Nanobody mutations against a Paenibacillus Knr4/Smi1-like domain-containing protein

Target, the Knr4/Smi1-like domain-containing protein from Paenibacillus (possibly one domain of it): MNIPFEGCTEAELSLLESEIGNKLPFAYQEFLLAAGHNHGKLFQGSDSGFSQLRDLQIEARELVRENNYPIILLENAFIFSMHQGYEIRFFELNGNDNSPVLEWYEGSDKGIVMLSESFEDFLQTQIEQHSHVKFKISSVLDE

Starting nanobody, numbered sequentially and not by an antibody scheme: EVQLVESGGGLVQAGGSLRLSCVASGITISNKIMAWYRQPPGNERDWVATILTRLTFYADSVKGRFTVSRDNAKNTLYLQMNSLEPEDTATYYCWDQNYDIWGQGTLVTVSS

Modelled complex:
Amino acid sequence: MNIPFEGCTEAELSLLESEIGNKLPFAYQEFLLAAGHNHGKLFQGSDSGFSQLRDLQIEARELVRENNYPIILLENAFIFSMHQGYEIRFFELNGNDNSPVLEWYEGSDKGIVMLSESFEDFLQTQIEQHSHVKFKISSVLDE
Amino acid sequence: EVQLVESGGGLVQAGGSLRLSCVASGITISNKIMAWYRQPPGNERDWVATILTRLTFYADSVKGRFTVSRDNAKNTLYLQMNSLEPEDTATYYCWDQNYDIWGQGTLVTVSS
Repeated sequence: MNIPFEGCTEAELSLLESEIGNKLPFAYQEFLLAAGHNHGKLFQGSDSGFSQLRDLQIEARELVRENNYPIILLENAFIFSMHQGYEIRFFELNGNDNSPVLEWYEGSDKGIVMLSESFEDFLQTQIEQHSHVKFKISSVLDE
Repeated sequence: EVQLVESGGGLVQAGGSLRLSCVASGITISNKIMAWYRQPPGNERDWVATILTRLTFYADSVKGRFTVSRDNAKNTLYLQMNSLEPEDTATYYCWDQNYDIWGQGTLVTVSS
């Protein structure tokens, strides 16, 4: 049996928002409720689980500072994903429901870029990519 | 024990509508990531739609014509298909992404 996706509770989400002092984008809230604790193969290879989020806020900022990277993660930045190749994806929270998805990675000559206009658009792309990889149904692979 | 059972397929004329149902037993589908896929005759299985709590996502080919929805009280996933085209002819499957469980499929044939 596959390990199921697991969402966080509404209480867990409310506590997180209280701790950060800001509201998370609506589509990200919905994602956390559906799959925050375990997203299976979605976002495979990245630190993005609910239990890691608090540490990500510290670790990403320490990484930027310790390596003198030429970017600033503002106080209202909320990091939701970090990949071991020093890829950081985040929101700049402003109290609105549709903060764009921002990205920076080590070695970029463009600095911080807008990856998607919203988390909903970001999820659409991820679902499409995951669906194409998953789509070849084979009893050999499922056994 | 755990099953997803699709129904509602059939023969329909182009421009018509059909509503597919996927009844789950042995699991609860509320707050789960659920999807519809379809397999046209002689082709690979294609993604159609996904529902994630209250968010819905659609393949470009069906956007604006199909609507995925969920009735938690009936533990049932729906796909409302409007403005059907012959290219929509396929066996339609529901998928519970959280448990990686598929239904047996329901055939939709759209005649011109």

All structures and binding effects here were computed, not measured, and the predictions may be mistaken.

Trial 1. With N98R in CDR3, the predicted affinity of the binder for the target fell far below that of the starting design. Binder N98 had rested against target F5 and hydrogen-bonded to its backbone. Arginine kept the contact but lost the bond, which suggested that a short amide suited this spot better than a long, charged side chain. Elsewhere, binder W102 reached target F135, while binder L52 and L55 lost target E30 and F26, respectively.

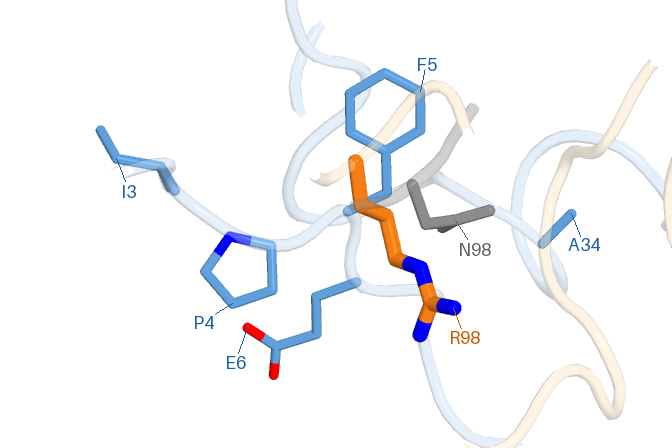
N98R, with the old side chain in gray, the new one in orange, and target I3, P4, F5, E6 and A34 in blue. Here and below, any dashes link polar atoms that lie close in one sampled model; the text follows the consensus of the predictions, so the two can differ.

Trial 2. The L55V+F57L variant, altered twice in CDR2, showed much poorer predicted binding than the starting design. Binder L55 had lain against target F26, A27 and E30, and binder F57 against target E120, L123, Q124 and I127, all helical residues. With both side chains made smaller, the binder could not be placed on the target reliably. Loss of hydrophobic packing was a plausible cause, but the trial did not separate the mutations.

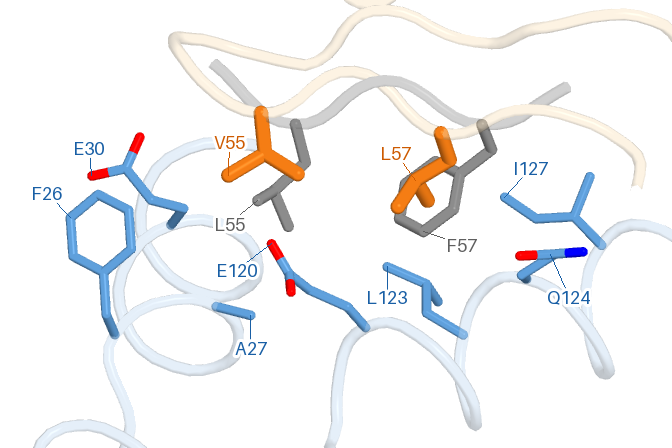
L55V+F57L, shown with target F26, A27, E30, E120, L123, Q124 and I127.

Trial 3. With F57L alone, the binder was expected to bind less tightly than the starting design. Leucine still met target E120 and L123 but no longer reached Q124 or I127. Binder W47, D60 and K63 picked up contacts with target Q124, while binder T50, L52 and T53 lost their packing against target I127, E30 and A34, respectively. Hydrophobicity alone apparently could not replace the broad phenyl ring. The milder setback than in trial 2 implied that L55V had added to the damage there.

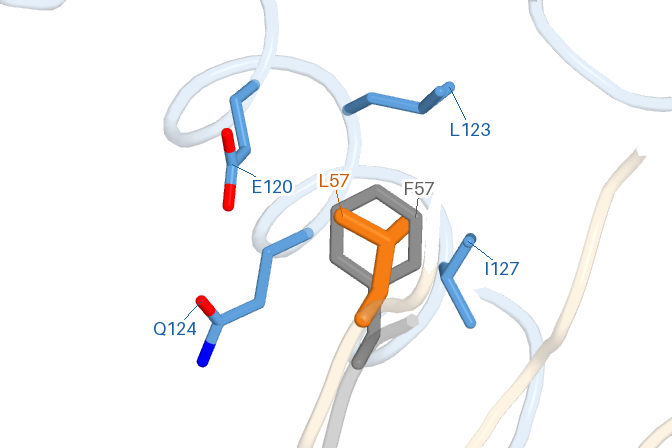
F57L, shown with target E120, L123, Q124 and I127.

Trial 4. After F57S, the computed affinity for the target was far lower than that of the starting design. A small hydroxyl side chain replaced the ring that had covered target E120, L123, Q124 and I127, and no dependable bound arrangement emerged. There were no new contacts to interpret, but the result fitted a need for substantial nonpolar surface beside target L123 and I127.

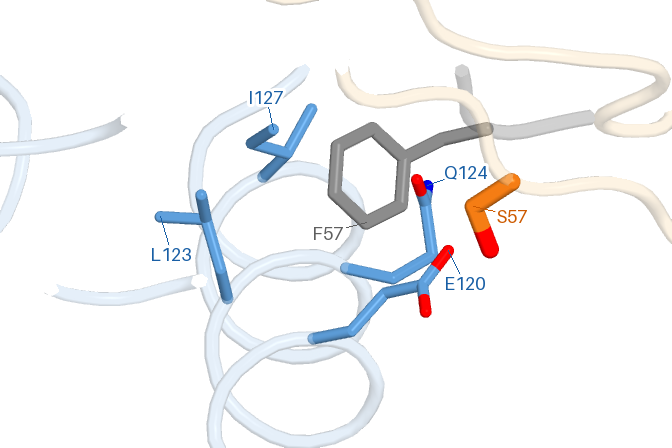
F57S, shown with target E120, L123, Q124 and I127.

Trial 5. With R54V in CDR2, the modelled affinity fell relative to the starting design. Binder R54 had leaned on target F26 and E30 and formed a salt bridge with E30. Valine kept only the backbone hydrogen bond to that glutamate, and binder L55 added a backbone bond to it as well. These bonds seemed unable to make up for the length and positive charge of arginine.

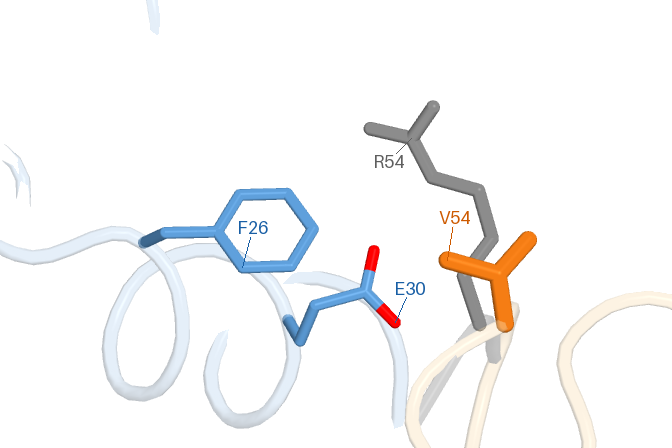
R54V, shown with target F26 and E30.

Trial 6. The T53M+Q97E variant showed better predicted binding than the starting design and became the running best, with both mutations carried forward. In CDR2, binder T53 had hydrogen-bonded to target E30 and touched A34. Methionine gave up the bond but stretched across target E30, L33 and A34. In CDR3, binder E97 sat against target F5, as the glutamine had. The wider nonpolar contact of methionine offered one explanation, but neither mutation was tried alone, so the gain belonged to the pair.

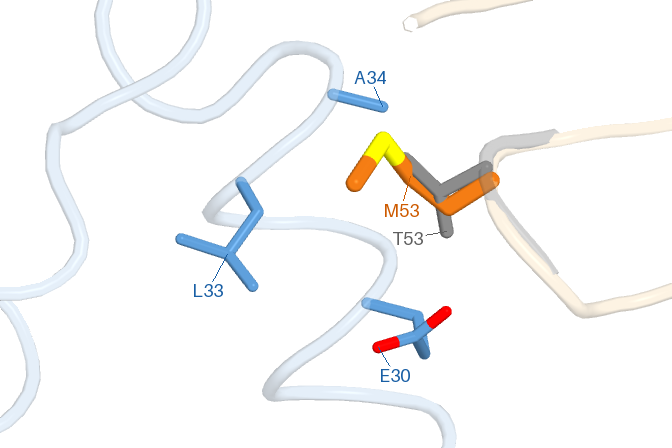
T53M, shown with target E30, L33 and A34.

Trial 7. With F57R, the binder was expected to bind much less tightly than the running best. The phenylalanine had been seated against target E120, L123, Q124 and I127, whereas the arginine variant gave no trustworthy placement. Although target E120 and D121 offered negative charge nearby, a charged group was probably a poor match for the hydrophobic surface of L123 and I127.

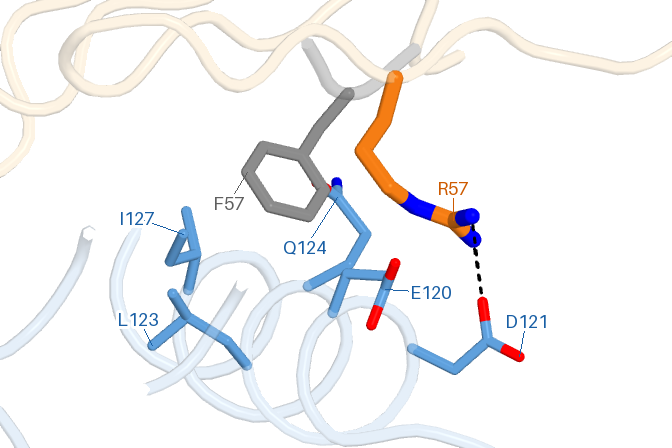
F57R, shown with target E120, D121, L123, Q124 and I127.

Trial 8. After T50A in CDR2, the predicted affinity was lower than that of the running best. Binder T50 had packed against target I127, which alanine only grazed. No other contacts changed, so the likeliest reading was that trimming the branched side chain left a gap beside the isoleucine.

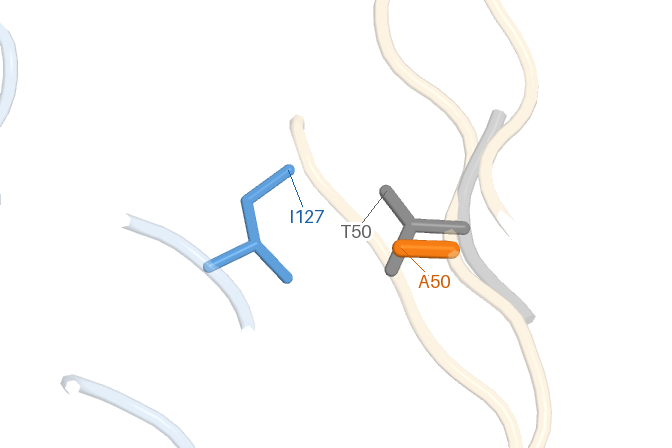
T50A, shown with target I127.

Trial 9. With L55F+T56I in CDR2, the computed affinity fell steeply from the running best. Binder F55 kept the leucine's contacts with target A27 and E30 but exchanged F26 for E120. Binder T56 had only brushed target E120, and isoleucine found no lasting partner. Nearby, binder M53 came away from target E30 and L33, and binder R54 lost its backbone hydrogen bond to target E30. The bulkier pair may have unseated the loop, though the share of each mutation was unknown.

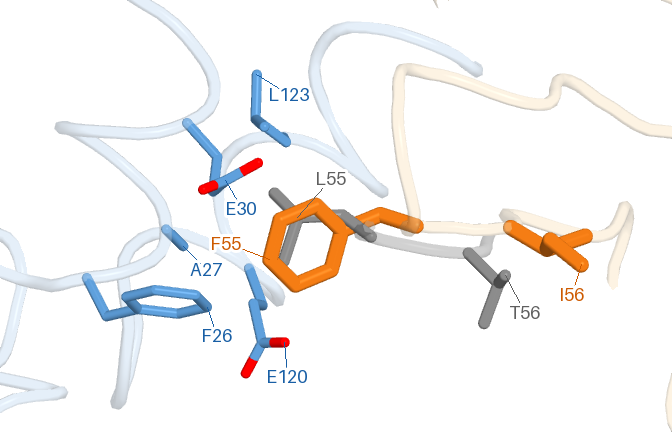
L55F+T56I, shown with target F26, A27, E30, E120 and L123.

Trial 10. The L52F+D100H variant showed much poorer modelled binding than the running best. In CDR2, binder L52 had touched target E30 and A34; phenylalanine kept A34, left E30 and reached F31 and L123. In CDR3, binder D100 had hydrogen-bonded to target N2 in the running best, whereas histidine merely rested against it. Crowding by the larger ring, loss of the aspartate's bond and charge, or both could have been responsible.

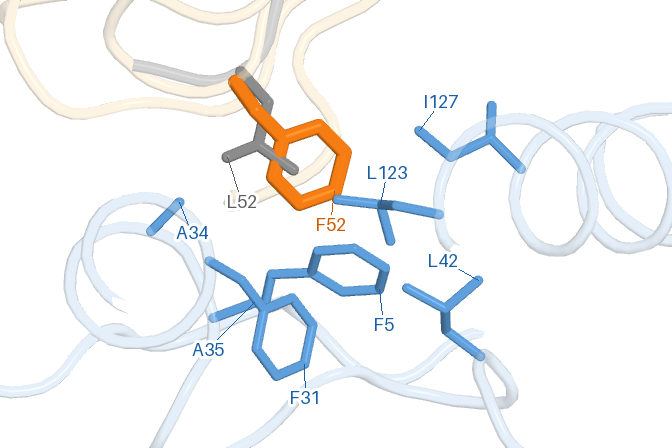
L52F, shown with target F5, F31, A34, A35, L42, L123 and I127.

Trial 11. With K32H in CDR1, the binder was expected to bind more tightly, and the mutation joined T53M+Q97E in the running best. Neither lysine nor histidine held a consistent contact with the target, so direct interactions did not explain the gain. The differences lay elsewhere: binder I33 met target I137, and in the framework, binder Y37 hydrogen-bonded to the backbone of target F135 and binder D46 to target H132. The effect was presumably indirect, perhaps letting the target's C-terminal loop settle against the binder.

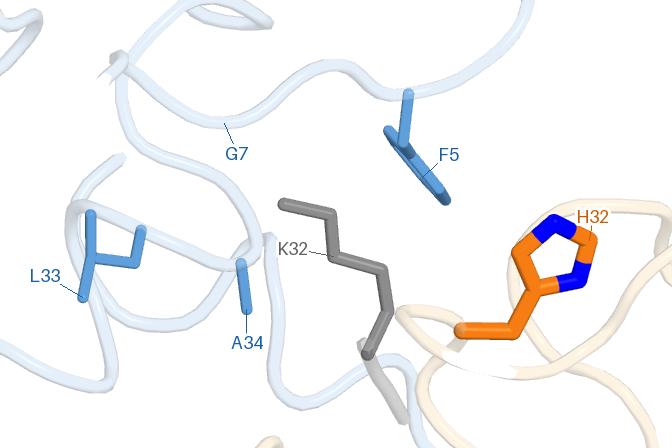
K32H, shown with target F5, G7, L33 and A34.

Trial 12. After R54D+F57H, the predicted affinity was far lower than that of the new running best. Aspartate at binder position 54 kept none of arginine's interactions with target F26 and E30, and its charge was probably unwelcome near the glutamate. Binder F57, which by now also reached target I137, gave way to a histidine that only skimmed target Q124. The binder shifted, bringing its L55 against target E120, while binder I33 lost target A34 and I137 and binder D46 lost its bond to target H132. Either mutation could have contributed.

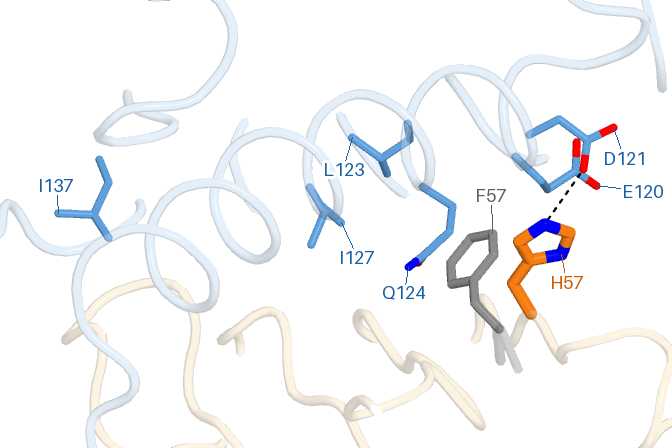
F57H, shown with target E120, D121, L123, Q124, I127 and I137.

Trial 13. With L55I+Y58F in CDR2, the modelled affinity fell below that of the running best. Binder I55 touched target F26, A27 and E30 just as leucine had, and binder F58 kept the backbone hydrogen bond to target Q124. The contacts therefore did not account for the decline. Altered branching at position 55 or the missing hydroxyl at position 58 may have affected the fit more subtly.

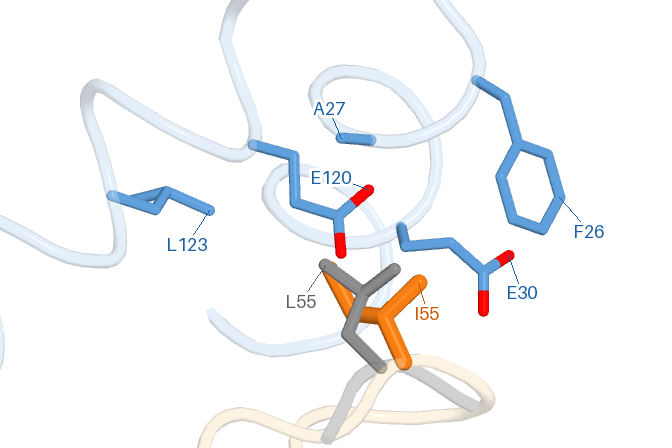
L55I, shown with target F26, A27, E30, E120 and L123.

Trial 14. The L55Y+E97W variant showed much poorer predicted binding than the running best. Binder Y55 retained target F26, A27 and E30 and added E120. In the running best, binder E97 had touched target F5, K136 and I137 and hydrogen-bonded to the backbones of I137 and S138 and to the S138 side chain. Tryptophan lost these bonds and lay against target F5, L42, I127 and H130 instead. The binder moved, its Y37 bonding to target S131 and its T50 meeting target I127, and the contacts gained in trial 11 disappeared. Release of the target loop was a plausible cost, although an effect of L55Y could not be excluded.

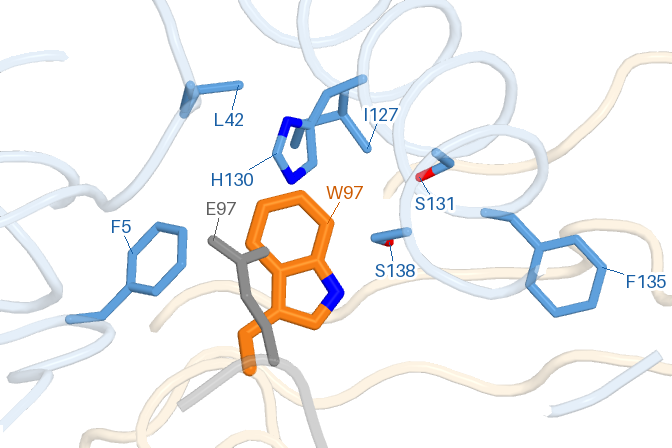
E97W, shown with target F5, L42, I127, H130, S131, F135 and S138.

Trial 15. With M53L+F57N, the binder was expected to bind far less tightly than the running best. Binder L53 kept target L33 and A34 but lost methionine's contact with E30. Binder N57 touched target E120 and hydrogen-bonded to its backbone and to D121, abandoning L123, Q124, I127 and I137. In the rearranged complex, binder Y37 bonded to target Q124 and E128 instead of F135, binder W47 bonded to target Q124, and binder I33 lost target A34 and I137. The new polar contacts apparently did not compensate for the lost packing.

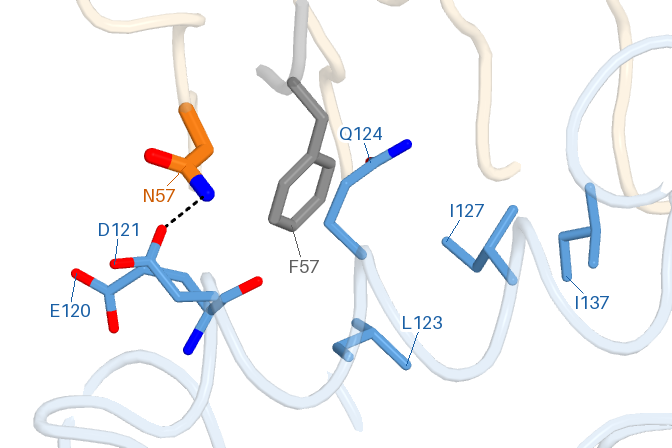
F57N, shown with target E120, D121, L123, Q124, I127 and I137.

Trial 16. After F57Y, the computed affinity was far lower than that of the running best. Tyrosine kept target E120, L123, Q124 and I127 and added a hydrogen bond to the E120 backbone, but lost I137. Binder Y37 and R45 now lay against target F135, and binder T50 against target I127, while the contacts gained in trial 11 were again lost. One added hydroxyl seemed enough to disturb the seating of the target loop, and burying a polar group may have carried its own cost.

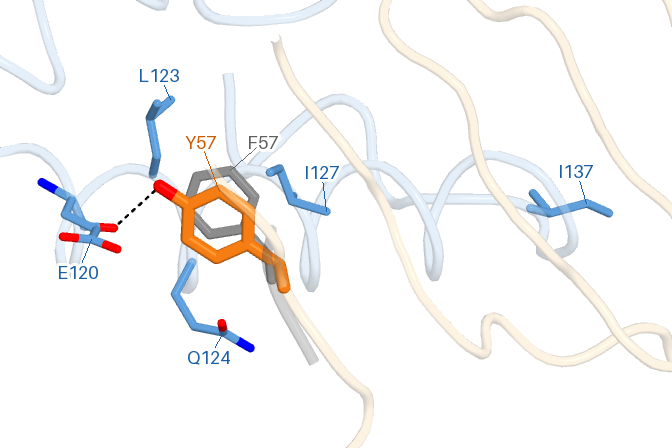
F57Y, shown with target E120, L123, Q124, I127 and I137.

The best design overall was K32H+T53M+Q97E. It was predicted to bind far better than the starting nanobody, and its interface was modelled with confidence.

Final sequence: EVQLVESGGGLVQAGGSLRLSCVASGITISNHIMAWYRQPPGNERDWVATILMRLTFYADSVKGRFTVSRDNAKNTLYLQMNSLEPEDTATYYCWDENYDIWGQGTLVTVSS

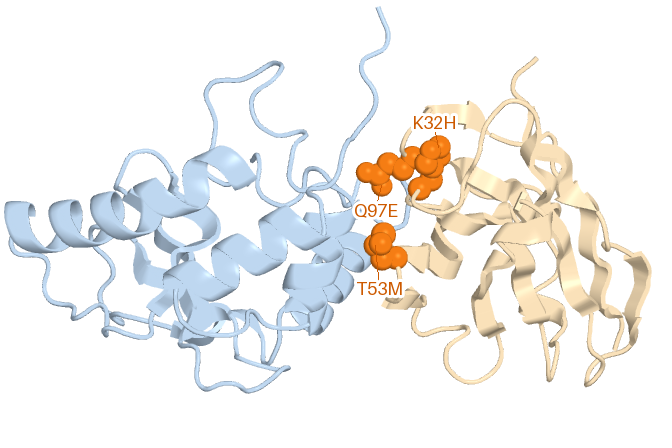
The whole final complex, with the target in pale blue, the binder in pale orange and the side chains that differ from the start as orange spheres.

Against this target, the predictions favored a CDR2 fitted closely to the helices. Binder position 57 called for phenylalanine, spanning target E120, L123, Q124, I127 and I137. Binder position 54 favored arginine, with a salt bridge to target E30, and position 50 favored threonine over alanine. Binder L52, M53 and L55 supplied nonaromatic hydrophobic packing along the target surface from F26 to A34, although these positions were only changed in paired mutations.

The predictions also favored holding the target's loops. Binder E97 offered a carboxylate to target I137 and S138, binder D100 paired with target K134, and framework Y37, D46 and W47 hydrogen-bonded along the target stretch from S131 to F135. Asparagine was preferred to arginine at binder position 98, beside target F5, and histidine to lysine at binder position 32, despite making no stable contact. The changes to avoid were smaller, polar or charged replacements for binder F57, even tyrosine, and removal of the R54 charge. Paired mutations that put aromatic rings at binder positions 52, 55 or 97 were also strongly disfavored.